Target, ribosomal RNA small subunit methyltransferase G from Rhodobacterales: MEMQNVSRETEALFRSFESLVGKWSPRINLVSKSDLSNVYSRHIIDSKQVYQVDWNWSSWIDIGSGGGFPGIVVAILAKEFNPGGKVVLVESDKRKCAFLRTAIRELDLPAQALGQRIEDVPSQPFDIVSARALAPLGALFGLSERFLHEATTLGFPKGKKWQEEIELASRQWLFDYEAVQSKTDPESRILIIRNLRPIEDK

Starting design, a 73-residue minibinder: DEEERRARRRFFRSLARNSFLMRLQFLKDAAEDGEGEAGVRRALSWFLFFLFRNAERRFLLWFRYDRRRRGLQ

Computed backbone of the complex, before any changes:
């Protein structure tokens, strides 16, 4: 599913977020040095692809949010496309979490940052779970399990080894998936996962 | 059966406790962020949102848990 064009207001929010990343990243390493000159074209555009406009959701959790990819990008899109939606960002690094809170406040986003380890966040169901570049897929499934309900959808950007990750995760998990080709990298996919549950040992 | 009723009661107590702890975290973050009254109002809005959301969805959550507890797919 491709993201539709956004309003001028939403684009301005993306540019403001890009500016914040540029200001903070030299001190707290939100993106690599090589990525500082292309935050918009690389990280923001890549993160926009996780958001599917036809998804019906009220609660979204982004685990291991880091510099806000995709979590802050999702919250910006939600202002335009789902104003009632709420986005929770989990990031245990205190400096990165402070950055996320600054971005949320300055851009007036429908989001909250939690400065906790993912494993320490109490179980709470969410409609959407996302993560980027946090862990191999099977490990992401384990971290996500506490946030699932029957209809939860998970969105995970993955690089060129996404098929291998699917094969490995399938040894321990049952799920349906769709691999949407990335517009920014033909070898990358956005993995959309549904009906995730562990294989029971009986 | 009686075993199922006890399991369901324990599940809903755990869900209520975990949901309450999650909602408290929003208030803790508001206090740490130093946003004052506006931050507290925002945290309370999120507190209520998840309270009602969990009440709305509690049977879906139970059915997922119950299938796993019984070893069903």
């Amino acid at each position: 599913m491709e993201m539709q064009n956004v309003s001028r207001e939403t684009e301005a929010l993306f540019r403001s977020f890009e500016s914040l990343v540029g200001k903070w990243s030299p001190r707290i390493n939100l993106v690599s040095k090589s990525d500082l000159s292309n935050v918009y074209s690389r990280h923001i555009i890549d993160s926009k692809q996780v958001y599917q406009v036809d998804w019906n959701w009220s609660s979204w959790i982004d685990i291991g949010s880091g510099g806000g990819f995709p979590g802050i990008v999702v919250a910006i899109l939600a202002k335009e496309f789902n104003p009632g939606g709420k986005v929770v960002l989990v990031e245990s690094d205190k400096r990165k979490c402070a950055f996320l809170r600054t971005a949320i406040r300055e851009l007036d986003l429908p989001a909250q940052a939690l400065g906790q380890r993912i494993e320490d966040v109490p179980s709470q169901p969410f409609d959407i779970v996302s993560a980027r570049a946090l862990a191999p897929l099977g490990a992401l499934f384990g971290l996500s399990e506490r946030f699932l309900h029957e209809a939860t959808t998970l969105g995970f950007p993955k690089g060129k080894k996404w098929q291998e990750e699917i094969e490995l995760a399938s040894r321990q998990w049952l799920f349906d998936y769709e691999a949407v080709q990335s517009k920014t990298d033909p070898e990358s996919r956005i993995l959309i996962i549904r009906n995730l549950r562990p294989i029971e040992d009986k | 059966d009686e075993e199922e009723r006890r399991a369901r009661r324990r599940f809903f107590r755990s869900l209520a406790r975990n949901s309450f702890l999650m909602r408290l975290q929003f208030l803790k973050d508001a206090a740490e962020d130093g946003e004052g009254e506006a931050g507290v109002r925002r945290a309370l809005s999120w507190f209520l949102f998840f309270l009602f959301r969990n009440a709305e969805r509690r049977f879906l959550l139970w059915f997922r848990y119950d299938r796993r507890r019984r070893g069903l797919q």

The site spans several target strands and their neighbouring loops and helices. Binder helix 1 lies against target L114, Q116 and P122, and helix 2 covers the strand residues K86, V88 and Q112. Helix 3 extends toward target E145, H149, E150 and P198. All structures and effects on binding described here are computed, and none has been measured. Changes always refer to binder residues.

## Round 1: N54D

N54D is predicted to be tolerated, with no clear gain, so the starting design remains the current lead. The loop asparagine hydrogen-bonds to target Q124, whereas the aspartate finds no lasting partner. New hydrogen bonds elsewhere, including one from binder S45 to target K86, may offset the loss.

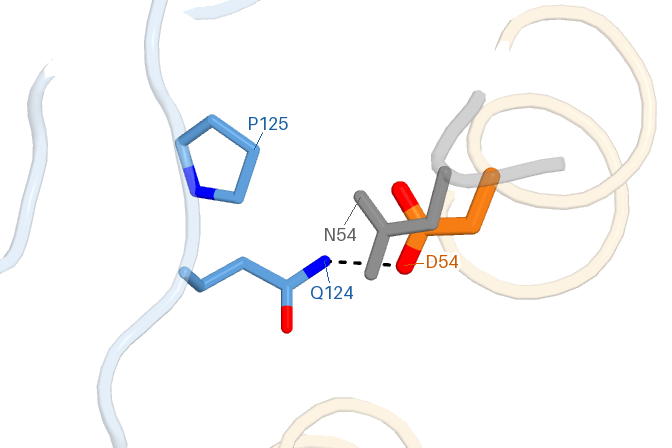
N54D beside target Q124 and P125, with the old side chain in gray, the new one in orange and target residues in blue. Throughout, dashed lines are the polar contacts of just the one model drawn; the description keeps to bonds found in a majority of the models.

## Round 2: R53H

R53H is superior by the score and becomes the current lead. In this binder loop, arginine hydrogen-bonds to target S58 and forms a salt bridge with target D127. Histidine instead rests against target S59 and hydrogen-bonds to it, while binder S19 gains a hydrogen bond to target Q124. A compact polar ring may suit these small serines better than a long, flexible cation does.

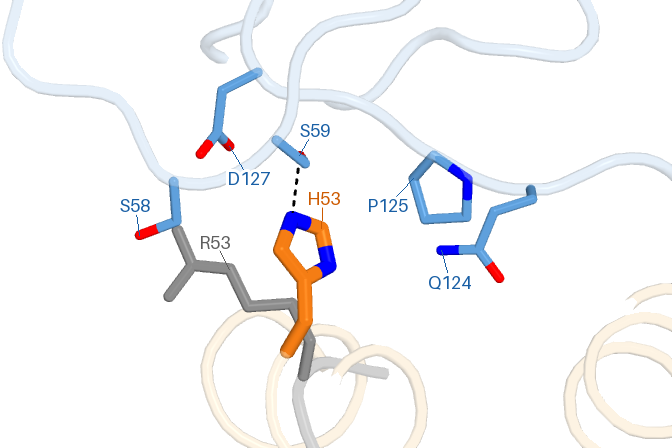
R53H with target S58, S59 and D127.

## Round 3: L61F

L61F, in helix 3, is predicted to be damaging and is discarded. Leucine lies against target P125 and H149, whereas phenylalanine meets H149 and E150. Binder H53 also loses target S59, and binder R64 loses target L148, suggesting that the larger ring disturbs how its neighbours sit.

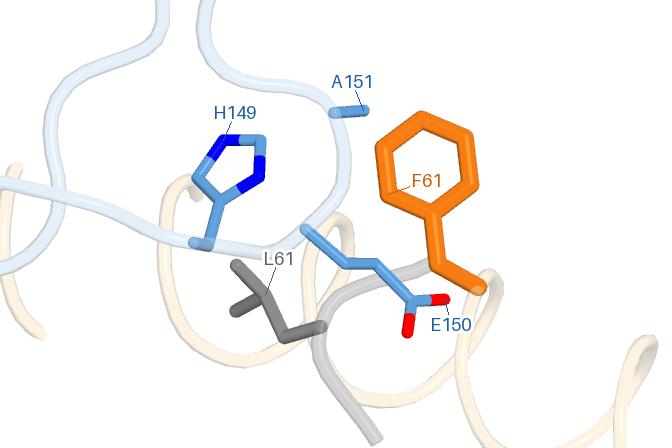
L61F near target H149, E150 and A151, with the old binder superposed on the new pose.

## Round 4: L60S

L60S leaves the design about level by the score and is not retained. The helix 3 leucine contacts target H149 and E150, which the smaller serine only grazes. That packing appears dispensable, although new contacts from binder M22 to target F126 and binder F50 to target S59 could be compensating.

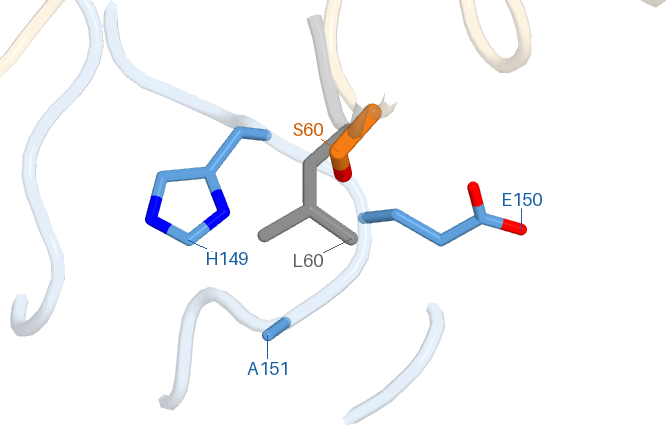
L60S opposite target H149, E150 and A151.

## Round 5: R64V

R64V is predicted to be severely damaging, and the current lead stands. From helix 3, arginine stretches along target L148, H149 and E150 and hydrogen-bonds to the backbone of target L196. Valine keeps only the packing against H149 and E150. Its short reach and lack of a side-chain donor probably explain the cost, and its weaker preference for helices may contribute.

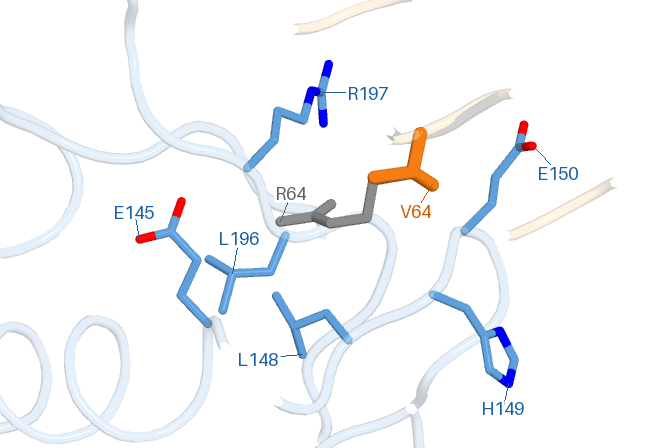
R64V with target L148, H149, E150 and L196.

## Round 6: R68H

R68H is predicted to be tolerated but does not displace the current lead. This helix 3 arginine forms a salt bridge with target E145 and leans on target P198, while histidine merely brushes target E200. The ion pair apparently adds little, as is common for charges exposed to water.

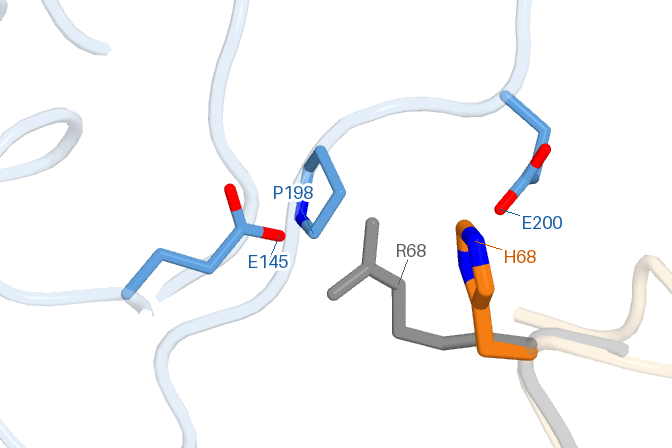
R68H near target E145, P198 and E200.

## Round 7: N18H, H53R and R68W

Together, N18H, H53R and R68W are inferior by the score and are dropped. In helix 1, H18 preserves the contact with target S123. Binder R53 returns from target S59 to S58 and D127, and binder W68 lies against target P198 and E200 without the salt bridge to E145. Reversing the favourable change of round 2 is a plausible cause, though the other changes may share responsibility.

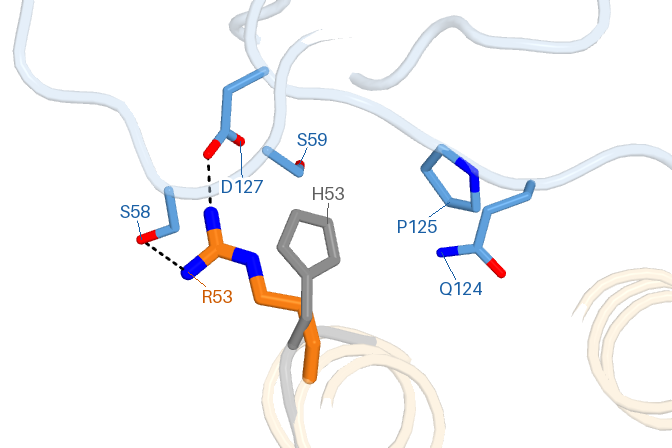
H53R with target S58, S59 and D127.

## Round 8: E35Q, W46D and R68T

The combination of E35Q, W46D and R68T is predicted to be highly damaging and is rejected. The variant cannot be placed reliably on the target, so its contacts are unknown. In the current lead, binder E35 pairs with target R105, binder R68 pairs with target E145, and binder W46 covers target K86 to V88 and P110 to Q112. Putting a small charged group on that broad packing surface is a likely liability, but its effect is not isolated.

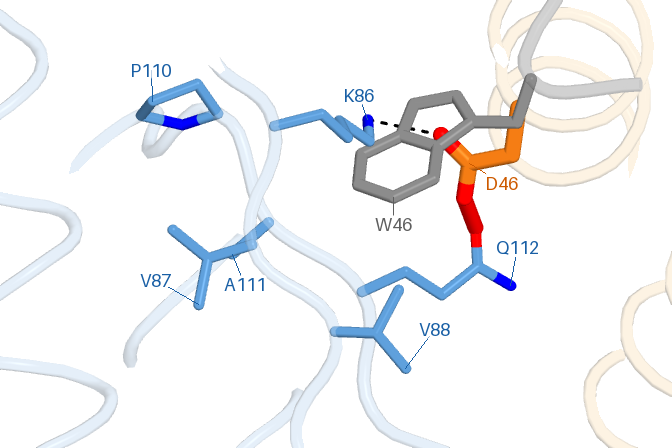
W46D with target K86, V88, P110 and Q112.

## Round 9: D29H

By the score, D29H makes little difference, and aspartate stays. This helix 1 position exchanges its salt bridge to target R101 for a hydrogen bond, while still lying against that residue. Histidine also reaches target L114, but binder Q25 loses target Q116, so gains and losses may roughly cancel.

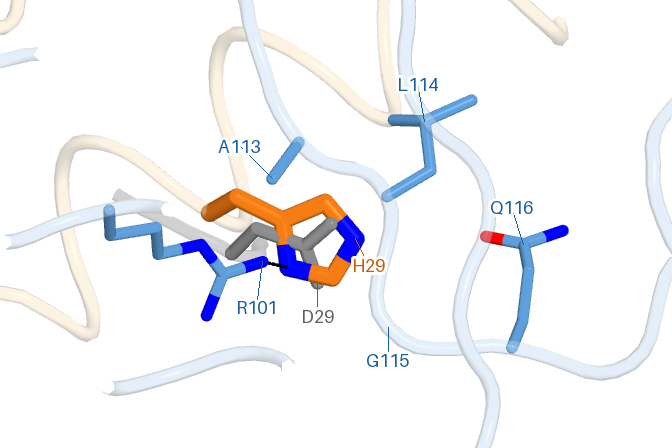
D29H beside target R101, L114 and Q116.

## Round 10: Q25I, F26Y and F50L

A variant carrying Q25I, F26Y and F50L is far inferior by the score and is set aside. No dependable model of its complex emerges. Beforehand, binder Q25 contacts target L114 and Q116, binder F26 contacts target Q112 and L114, and binder F50 sits on target V88, Q124 and F126. Altering shape and polarity on helices 1 and 2 at once may spoil this central packing, though no single change can be blamed.

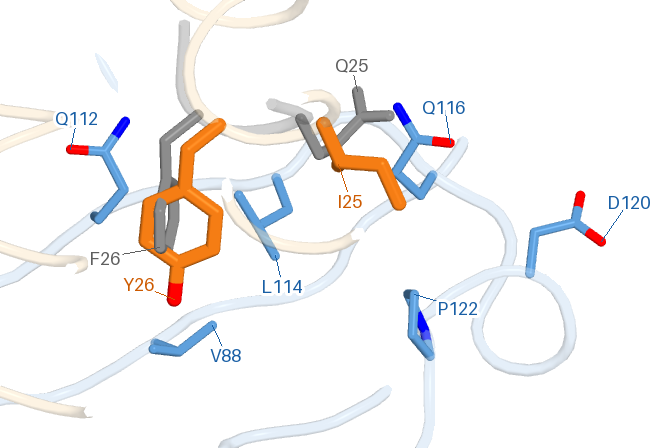
F26Y and Q25I with target V88, Q112, L114 and Q116.

## Round 11: R57N

R57N is predicted to be damaging, so arginine is kept in this helix 3 position. Its salt bridge with target D127 gives way to a contact between asparagine and target H149. The shorter, neutral side chain presumably cannot replace the charge pairing in this pose.

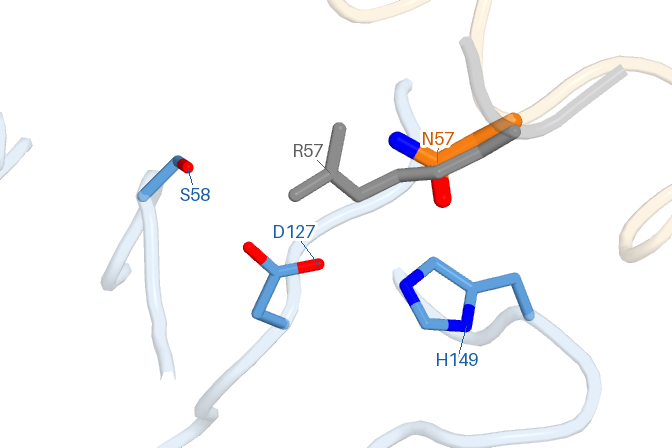
R57N near target S58, D127 and H149.

## Round 12: F49Q, R68N and Q73Y

With F49Q, R68N and Q73Y, the design is inferior by the score, and the current lead is unchanged. In helix 2, F49 spreads over target S58, S59 and K86, whereas glutamine offers only a hydrogen bond to K86. Binder N68 has no persistent partner, and the terminal Y73 trades packing against target L174 and E200 for a hydrogen bond to E200. Binder H53 also leaves target S59. Lost aromatic coverage may matter, but the effects cannot be separated.

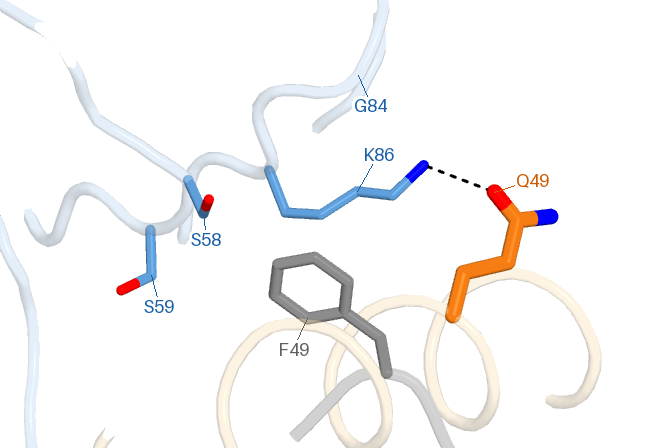
F49Q with target S58, S59, G84 and K86.

## Round 13: Q25Y, R57N and R68Y

Q25Y, R57N and R68Y are jointly predicted to be very damaging, and none is carried forward. The resulting pose is too uncertain to interpret. The replaced residues supply packing against target L114 and Q116 and salt bridges to target D127 and E145. R57N is already unfavourable alone, and the larger penalty here suggests that one or both bulky tyrosines add to it.

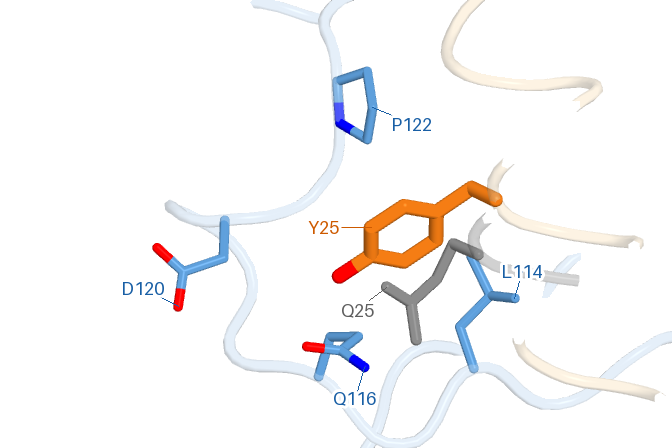
Q25Y with target L114, Q116, D120 and P122.

## Round 14: W46F

W46F is predicted to be strongly advantageous and joins R53H in the current lead. The smaller ring on helix 2 retains tryptophan's contacts with target K86, V88, P110, A111 and Q112, losing only V87. The binder shifts, bringing its F11 onto target P125, its N18 onto target P122 and its R42 onto target I104, while its H53 gives up the hydrogen bond to target S59. Phenylalanine may preserve nonpolar coverage while letting the whole binder settle more favourably.

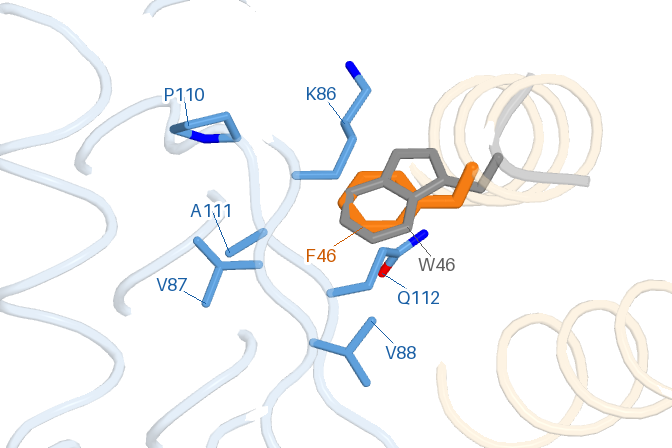
W46F against target K86, V88, P110, A111 and Q112.

## Round 15: D29E, L61A and Y65W

Combining D29E, L61A and Y65W gives a design that is superior by the score and becomes the current lead. In helix 1, the longer E29 keeps the salt bridge to target R101 and the hydrogen bond to the target G115 backbone, and also reaches L114. In helix 3, A61 loses target A151 but retains H149 and a backbone-to-backbone hydrogen bond with E150. Binder W65, like the tyrosine before it, lies along target L148 to E150, but it exchanges R197 for E145 and hydrogen-bonds to the L196 backbone.

Elsewhere, binder D33 takes over from binder E35 in pairing with target R105, and binder R57 loses its salt bridge to target D127. The indole's breadth and hydrogen-bond donor could explain the gain, but none of these changes is tested alone.

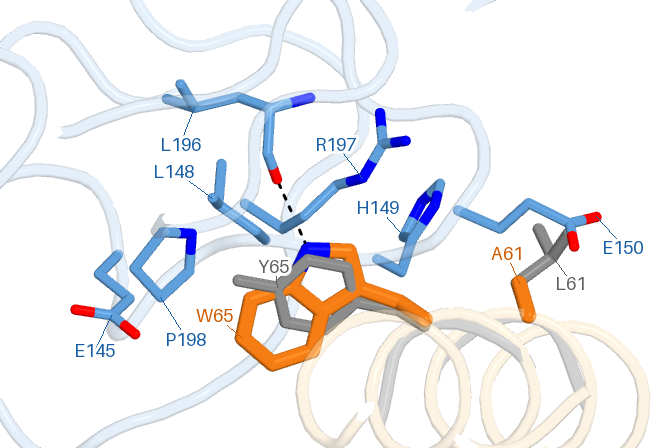
Y65W and L61A with target E145, L148, H149, E150 and L196.

## The resulting design and the target's preferences

The best design overall carries D29E, W46F, R53H, L61A and Y65W. It is far superior to the starting design by the score, and its interface is predicted with confidence.

Final sequence: DEEERRARRRFFRSLARNSFLMRLQFLKEAAEDGEGEAGVRRALSFFLFFLFHNAERRFLAWFRWDRRRRGLQ

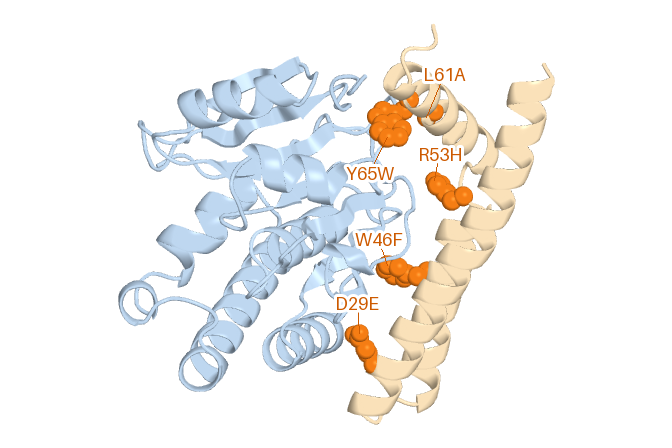
The whole final complex, with the target in pale blue, the binder in pale orange and side chains that differ from the start as orange spheres.

The predictions favor an aromatic core over the target's strands, formed by binder F26, F46, F49 and F50. The clearest evidence is at position 46, where phenylalanine is much preferred to tryptophan. Support for the other rings, and for keeping Q25, comes from their contacts and from combined changes. Around this core, the predictions favor histidine over arginine at binder position 53, and the best design presents acidic E29 and D33 to target R101 and R105, although histidine is tolerated at 29.

On helix 3, the favoured arrangement has a large side chain that lies along target L148 to E150 and donates a hydrogen bond to the L196 backbone. Binder R64 fills that role in the earlier pose and W65 in the final one. Binder positions 54, 60 and 68 accept the single changes tried. The predictions argue against phenylalanine at 61, valine at 64, asparagine at 57 while arginine there pairs with target D127 and, less certainly, polar or charged replacements for the rings at binder positions 46 and 49.